# Mutations in a minibinder designed against cytochrome c

The target is cytochrome c from a Saprospiraceae bacterium.

Target sequence: MTRWLIVLLSAVFVLYSGCTTYSQGKRIYESKCANCHGIKGEGLAALYPALDKSIIITHHKSRIPCIIELGKSSRDSLGNLTSEMPPVKGLTVAEITNLINYLLTLNPNGQETVTIDSVKVWSEACN

Starting binder sequence: SREEKRRYALREIRRLKRILEKSKNKEVRAKVSLHLLALEEILKLIDKGDDEQVERAFNAFLSHHRRRIYRYIDRKFAEEQ

This is the structural model for those sequences.
């Protein structure tokens, strides 16, 4: 009987501990990003690009904090706006780190996680 | 409903096209052109998309574009008149 209680308490503790950082990134994504980019990062037609196949997310991670904090505009060679993403304000470096690590999970190939120290450096480089 | 959304999108397209024809401000023209591209894509989704896609596109357009960017467009265009 006592051994079963120890096993049950250990299982609850492991589940509880495993959800803290991953679930925060997911909650931020769902509240701030998914309306445009989709619940699974699938995007929406030509309006909003997919994140589950994004070169920026897989190969240019250092750009992500600036895109989140400052937004992003794209223009063609004639200077016409072709896309515009608004800034997402009010996120701490830790929250941005958790968000980026969640974004990496949306890609099917799996990617190395980013650290809070790396995100801090990249965010400071935005000015 | 989809028909209400289509009617709104068509009204906005007509309004923005008139602004694009008359405005000489480069930034107003750029933002108007971007919104016209978005509304044309929304019309395609209204015709061919499922209900979830249509609702997402319309709500995202309203929350993202309407309050911040339309107010800018209307203010700057009024200053030209």
């Amino acid at each position: 009987m006592t051994r079963w209680l120890i096993v049950l308490l250990s299982a609850v503790f492991v589940l509880y501990s495993g959800c803290t950082t991953y679930s925060q990134g997911k909650r931020i994504y769902e509240s701030k990003c998914a309306n445009c980019h989709g619940i699974k990062g699938e995007g929406l037609a030509a309006l909003y690009p997919a994140l589950d196949k994004s070169i920026i997310i897989t190969h240019h991670k250092s750009r992500i904090p600036c895109i989140i904090e400052l937004g992003k505009s794209s223009r063609d060679s004639l200077g016409n706006l072709t896309s515009e993403m608004p800034p997402v304000k009010g996120l701490t470096v830790a929250e941005i780190t958790n968000l980026i690590n969640y974004l990496l999970t949306l890609n099917p190939n799996g990617q190395e996680t980013v650290t809070i120290d790396s995100v801090k450096v990249w965010s400071e480089a935005c000015n | 409903s989809r028909e209400e959304k289509r009617r709104y999108a068509l009204r906005e397209i007509r309004r923005l096209k008139r602004i694009l024809e008359k405005s000489k401000n480069k930034e107003v023209r750029a933002k108007v052109s971007l919104h016209l591209l978005a509304l044309e894509e929304i019309l395609k989704l209204i015709d061919k998309g499922d209900d979830e896609q249509v609702e997402r596109a319309f709500n995202a357009f309203l929350s993202h574009h309407r309050r911040r960017i339309y107010r800018y467009i209307d203010r700057k265009f009024a200053e030209e008149q």

All structures and binding outcomes reported here come from computation, and none has been measured.

## 1. Lysine 31 to alanine and alanine 60 to glutamate

In the starting design, Lys31 on the binder's second helix forms a salt bridge with target Glu84, while Ala60 on the third helix rests against target Asn35, Cys36 and Tyr48. With both mutations, predicted recognition of the target is poorer, and the starting sequence remains the working design.

The variant yields no reliable model of the complex. Either mutation could be responsible: one removes a charge pair, and the other puts a larger, charged side chain where a methyl group already meets the target.

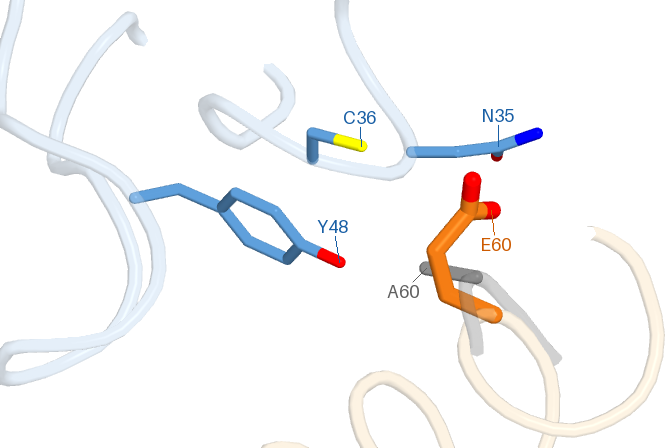
Alanine 60 to glutamate near target Asn35, Cys36 and Tyr48, with the old side chain in gray, the new one in orange and target residues in blue. Here and below, any dashes link polar atoms that lie close in one sampled model; some don't hold up in repeat predictions, and the text doesn't count them.

## 2. Alanine 57 to glycine

Ala57, on the third helix, only grazes target Leu44 and Leu47. Next to the working design, the glycine variant is predicted to bind about equally well, and it is not kept.

Gly57 stays in faint contact with Leu44. Elsewhere, binder Ile42 settles against target Leu47 and binder Arg56 loses its packing with Leu44. The deleted methyl group probably contributes little.

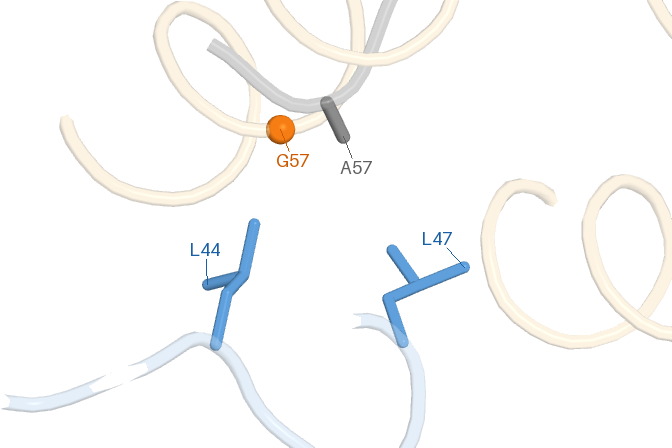
Alanine 57 to glycine, with target Leu44 and Leu47.

## 3. Glutamate 27 to methionine, arginine 56 to valine and isoleucine 69 to valine

Binder Glu27 forms a salt bridge with target Arg75, and Ile69 brushes target Glu84. Binder Arg56 hydrogen-bonds to the backbone of target Cys36 and Gly43, pairs with Glu42 and lies against Leu44. The computed consequence of the three mutations is weakened binding, so the working design stands.

No dependable bound arrangement emerges. Losing Arg56 is the most plausible cause, since a short, nonpolar valine can supply neither its hydrogen bonds nor its charge, but this variant does not separate the mutations.

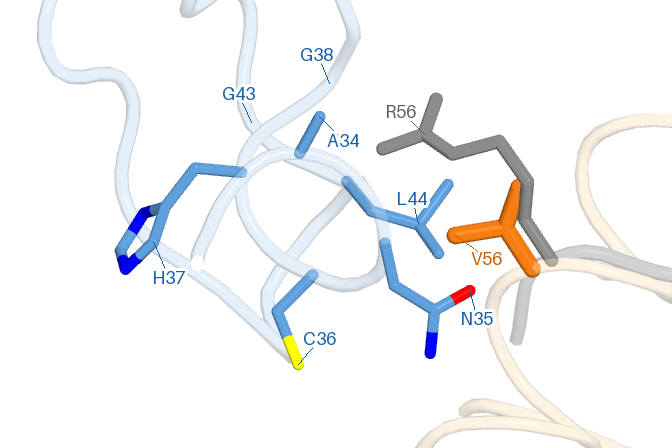
Arginine 56 to valine, with the variant laid onto the earlier design's pose beside target residues including Cys36, Gly43 and Leu44.

## 4. Glutamate 27 to tyrosine

This mutation replaces only the second-helix glutamate that pairs with target Arg75. Swapping in tyrosine is expected to leave an about equally good binder, and the glutamate stays.

Tyr27 makes no lasting contact with the target, and binder Ala30 comes away from target Leu81. The salt bridge thus appears dispensable, perhaps because water competes well for exposed charges.

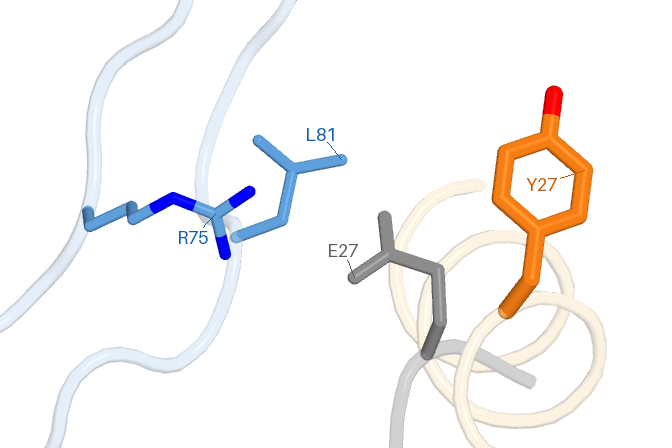
Glutamate 27 to tyrosine, with target Arg75 and Leu81.

## 5. Isoleucine 69 to valine

Ile69, on the third helix, has only slight contact with target Glu84. Taken alone, its mutation to valine is best viewed as neutral for predicted binding, and it is not carried forward.

Val69 touches Glu84 just as lightly. Together with variant 4, this strengthens the inference that the loss in variant 3 arises mainly at position 56.

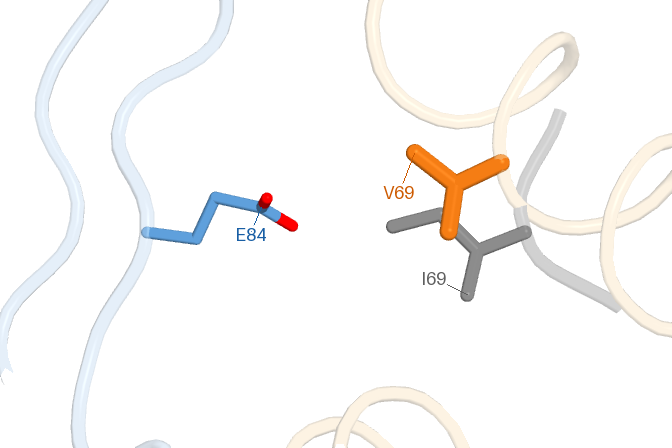
Isoleucine 69 to valine, with target Glu84.

## 6. Serine 63 to leucine

Ser63, on the third helix, just reaches target Asn35. In the leucine variant, modelled recognition of the target is intact, and the working design is unchanged.

Leu63 also only skims Asn35. The polar amide of asparagine probably offers a larger hydrophobic side chain little to bury itself against.

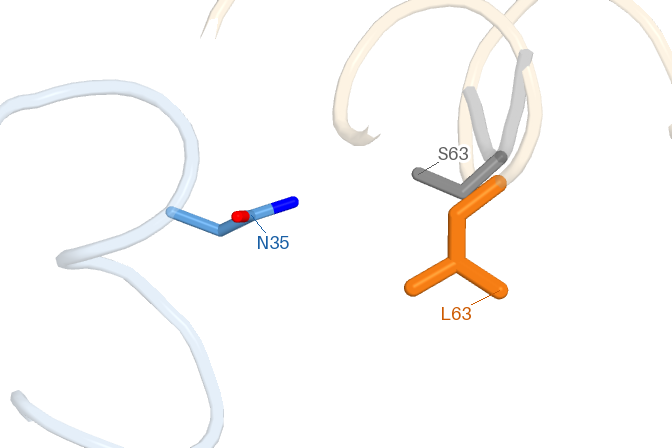
Serine 63 to leucine, with target Asn35.

## 7. Alanine 60 to serine

Binder Ala60 sits against target Asn35, Cys36 and Tyr48. Compared with the working design, the serine variant is predicted to bind better, and it becomes the new working design.

Ser60 packs against Tyr48 and hydrogen-bonds to it, while binder Arg56 gains contact with target Asn35. Serine seems to suit this close approach because it adds a polar partner for the tyrosine with little extra volume. The bulkier, charged glutamate of variant 1 may not fit the same space.

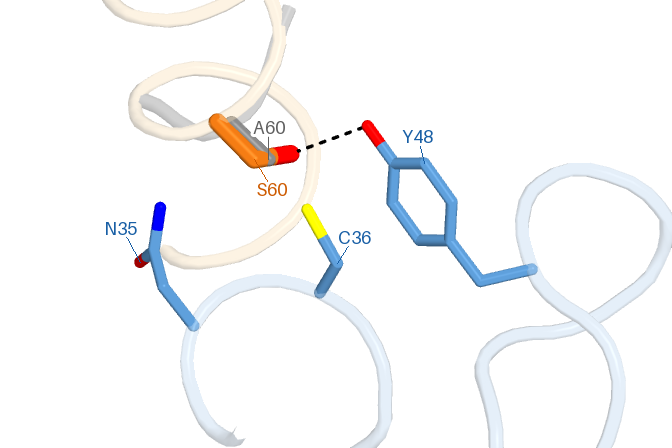
Alanine 60 to serine, with target Asn35, Cys36 and Tyr48.

## 8. Alanine 38 to methionine

Ala38, on the second helix, hardly reaches target Leu47. The predicted consequence of methionine here is strengthened binding, and the mutation joins Ser60 in the working design.

Met38 lies against Leu47, as binder Ile42 now does. Binder Leu45 also gains contact with target Ala45, and binder Ser63 hydrogen-bonds to target Asn35. The long, flexible methionine probably closes a gap that alanine leaves open, shielding a hydrophobic part of the target's loop from water.

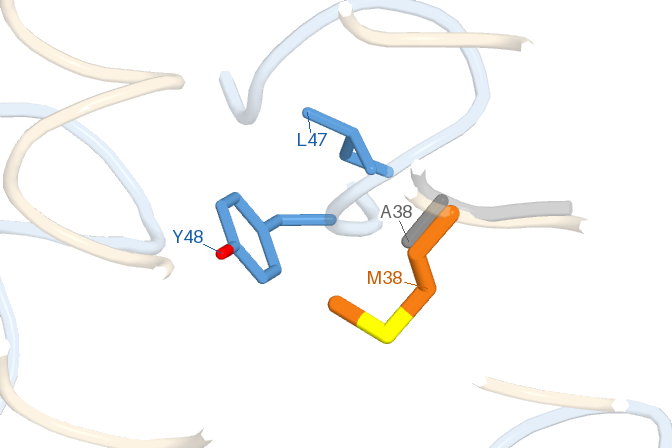
Alanine 38 to methionine, with target Leu47 and Tyr48.

## 9. Leucine 45 to isoleucine and arginine 56 to lysine

Binder Leu45 contacts target Leu44 and Ala45. Binder Arg56 lies against target Asn35, Gly38 and Leu44, hydrogen-bonds to the backbone of Cys36 and Gly43, and pairs with Glu42. Introducing both mutations is expected to leave a far weaker binder, and neither is kept.

Ile45 preserves the leucine's contacts, whereas Lys56 retains only the salt bridge. The hydrogen bond from binder Ser63 to target Asn35 also disappears, as does a potentially repulsive approach of binder Glu52 to target Glu42. Although the mutations come together, the contacts point to position 56. Positive charge alone seems insufficient there, probably because lysine's amino group cannot span the backbone oxygens as arginine's broad guanidinium group does.

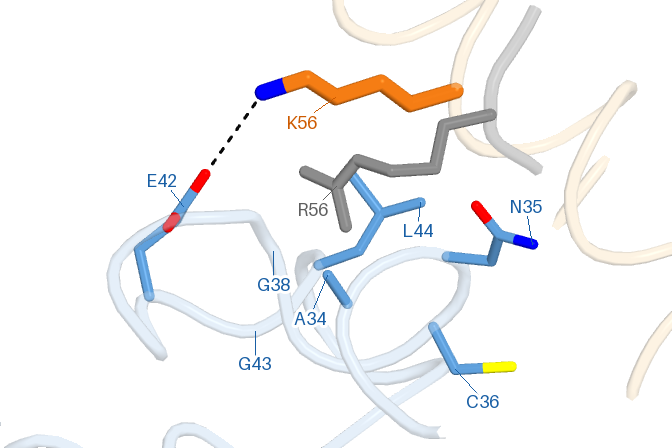
Arginine 56 to lysine, with target residues including Asn35, Cys36, Glu42, Gly43 and Leu44.

## 10. Alanine 57 to glycine, phenylalanine 58 to tyrosine and histidine 64 to isoleucine

All three positions lie on the third helix. Ala57 grazes target Leu44, Leu47 and Tyr48, Phe58 has no persistent target contact, and His64 rests against target Cys36. The set amounts to an upgrade in predicted binding, and all three mutations enter the working design.

Ile64 packs against target Tyr48, Gly57 keeps the same faint contacts, and Tyr58 stays clear of the target. Binder Arg68 now meets target Pro86, but binder Glu41 loses its hydrogen bond to the backbone of target Ala46, and binder Leu45 parts from target Ala45. A hydrophobic side chain against the tyrosine ring is a plausible source of the gain, especially as Gly57 alone is neutral in variant 2. No variant isolates Ile64, however.

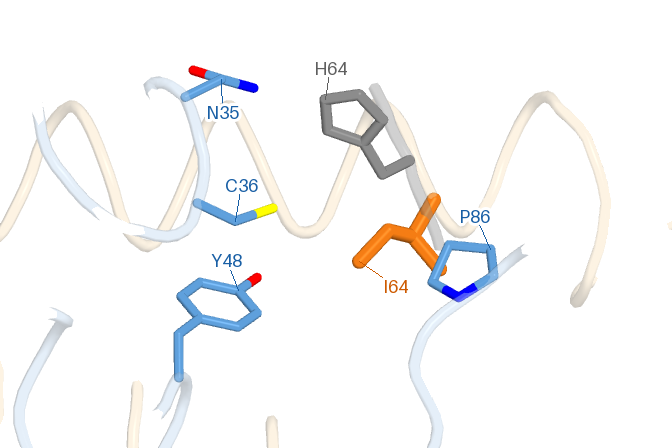
Histidine 64 to isoleucine, with target Asn35, Cys36, Tyr48 and Pro86.

## 11. Phenylalanine 61 to tyrosine and tyrosine 72 to phenylalanine

On the third helix, Phe61 lightly touches target Tyr48, and Tyr72 makes no regular contact with the target. In the double variant, computed recognition of the target is better, and both mutations are carried forward.

The mutated residues' own contacts are unchanged and do not explain the gain. Elsewhere, binder Glu41 recovers its hydrogen bond to the backbone of target Ala46, binder His65 meets target Pro86, and binder Glu27 no longer sits near the similarly charged target Glu84. A small shift in how the helices are seated may be responsible.

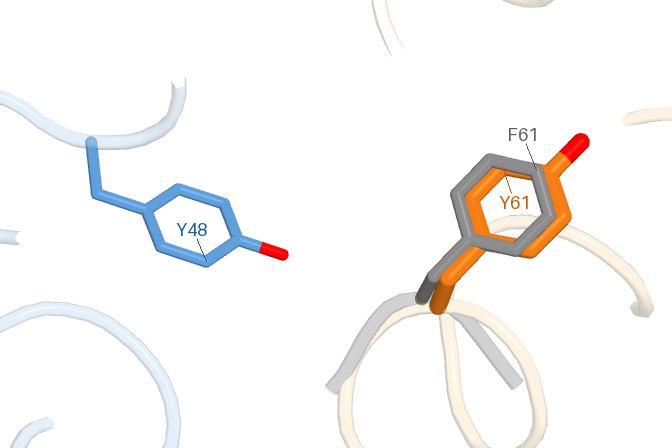
Phenylalanine 61 to tyrosine, with target Tyr48.

## 12. Leucine 37 to lysine

Leu37, on the second helix, does not consistently touch the target. Relative to the working design, the lysine variant is predicted to bind about as well, and it is set aside.

Lys37 brushes target Leu81, which offers no complementary charge. The hydrogen bond from binder Glu41 to the backbone of target Ala46 is lost, suggesting that little depends on it.

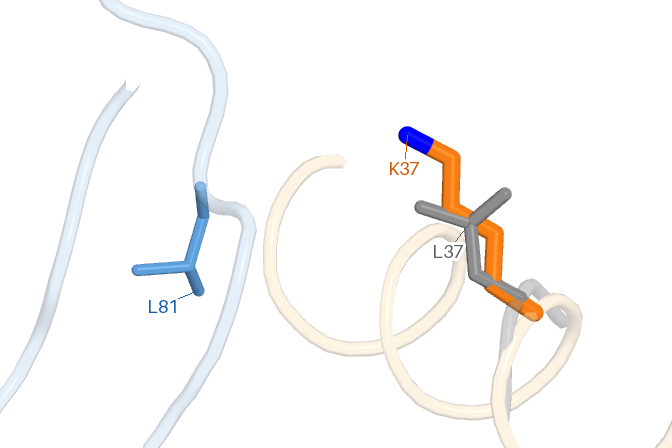
Leucine 37 to lysine, with target Leu81.

## 13. Alanine 78 to glycine

Ala78 lies near the end of the third helix, away from the interface. The modelled consequence of glycine here is preserved binding, and the working design keeps its alanine.

Gly78 likewise stays off the target. Glycine tends to loosen a helix, but fraying so near the chain's end would probably not reach the binding surface.

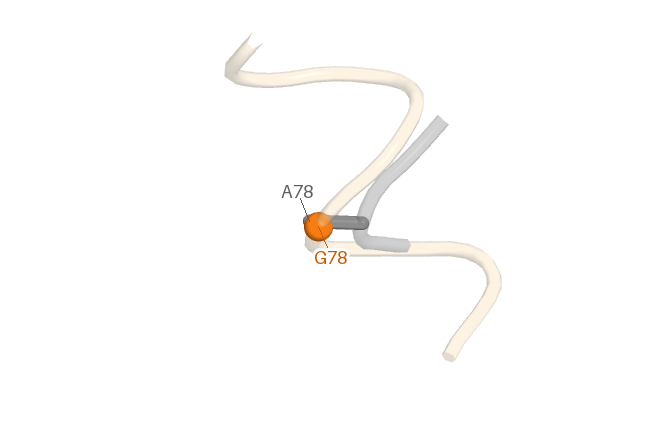
Alanine 78 to glycine, with no target residue close enough to be drawn.

## 14. Serine 63 to methionine and arginine 67 to glutamate

In the current working design, neither Ser63 nor Arg67 on the third helix holds a stable contact with the target. Substituting both is expected to leave an equally good binder, and neither mutation is adopted.

Met63 and Glu67 also form no lasting contacts, which probably explains why even a charge reversal is tolerated. As in variant 6, a larger hydrophobic residue at position 63 brings no evident benefit.

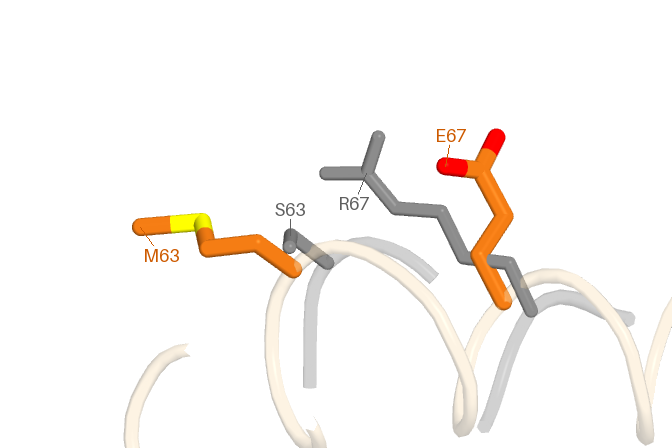
Serine 63 to methionine and arginine 67 to glutamate, with no target residue near enough to be drawn.

## 15. Isoleucine 46 to valine

Ile46, on the second helix, has no sustained contact with the target. The mutation can be regarded as neutral for predicted binding, and the isoleucine is retained.

Val46 does not engage the target either. Both side chains are branched and hydrophobic, so the binder's own structure probably changes little.

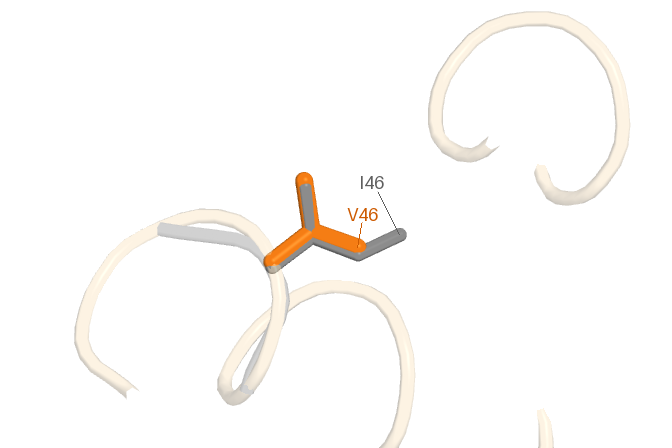
Isoleucine 46 to valine, with no target residue within drawing range.

## 16. Methionine 38 to phenylalanine, isoleucine 42 to tyrosine and serine 60 to lysine

Binder Met38 and Ile42 both lie against target Leu47, and binder Ser60 contacts and hydrogen-bonds to target Tyr48. In the triple variant, predicted recognition of the target is far poorer, and the working design stands.

No trustworthy model of the complex results. Rigid aromatic rings may crowd Leu47, and lysine may be too long for the space beside Tyr48. This echoes variant 1, although neither variant tests a large residue at position 60 alone.

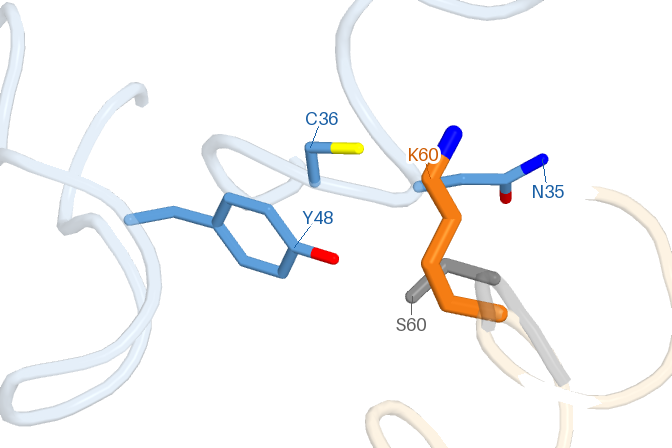
Serine 60 to lysine, with target Asn35, Cys36 and Tyr48.

## 17. Glutamate 41 to aspartate and leucine 45 to isoleucine

On the second helix, Glu41 hydrogen-bonds to the backbone of target Ala46 and lies against Ala46 and Leu47, while Leu45 contacts target Leu44. Beside the working design, this variant is predicted to bind about equally well, and it is not kept.

The shorter Asp41 loses the hydrogen bond and only grazes Ala46 and Leu47, whereas Ile45 reaches target Leu44, Ala45 and Leu47. The changes may offset each other, or both may be minor. The tolerance of Ile45 here further implicates Lys56 in the loss in variant 9.

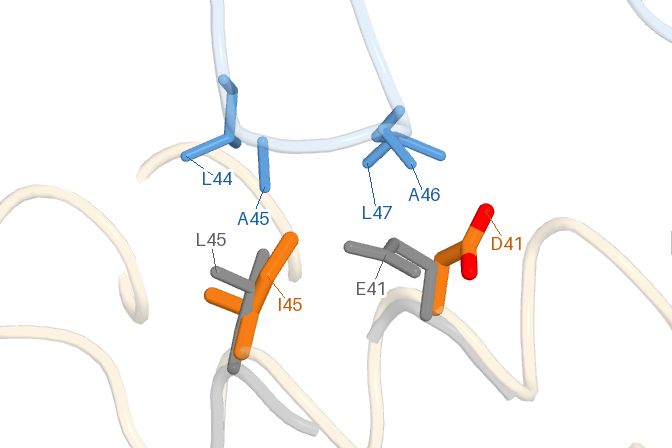
Leucine 45 to isoleucine and glutamate 41 to aspartate, with target Leu44, Ala45, Ala46 and Leu47.

## The final design and what the target favors

The best design is variant 11, which differs from the start by Met38, Gly57, Tyr58, Ser60, Tyr61, Ile64 and Phe72. It is predicted to bind far better than the starting design, and its interface is modelled with confidence.

Final binder sequence: SREEKRRYALREIRRLKRILEKSKNKEVRAKVSLHLLMLEEILKLIDKGDDEQVERGYNSYLSIHRRRIYRFIDRKFAEEQ

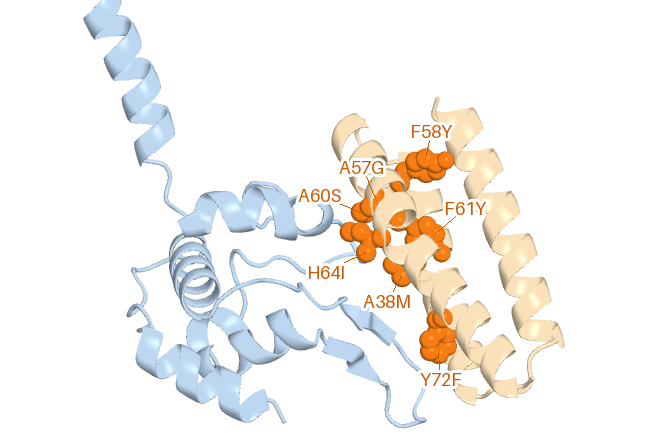
The final complex, with the target in pale blue, the binder in pale orange and side chains that differ from the start as orange spheres.

The predictions favor a binder that closely follows the target from Asn35 to Tyr48. Arginine appears to be needed at binder position 56, where it joins backbone hydrogen bonds to a salt bridge with target Glu42. Position 60 favors a small hydrogen-bonding residue, serine, against target Tyr48. The target's Leu44 and Leu47 are best met by nonaromatic hydrophobic side chains: methionine at binder position 38, isoleucine at 42, and leucine or isoleucine at 45.

The final model also engages a second stretch of the target. Binder Leu34 lies along Leu81 to Glu84, binder Lys31 pairs with Glu84, and binder His65 and Arg68 meet Pro86, with His65 also hydrogen-bonding to Tyr48. None of these binder positions is tested alone, so their importance is less certain. The mutations tried at binder positions 27, 37, 46, 63, 67, 69 and 78 offer no evident gain.

The predictions argue against replacing Arg56, even with lysine, against large charged residues at position 60, and against aromatic rings at 38 and 42, though each caution rests on variants with several mutations.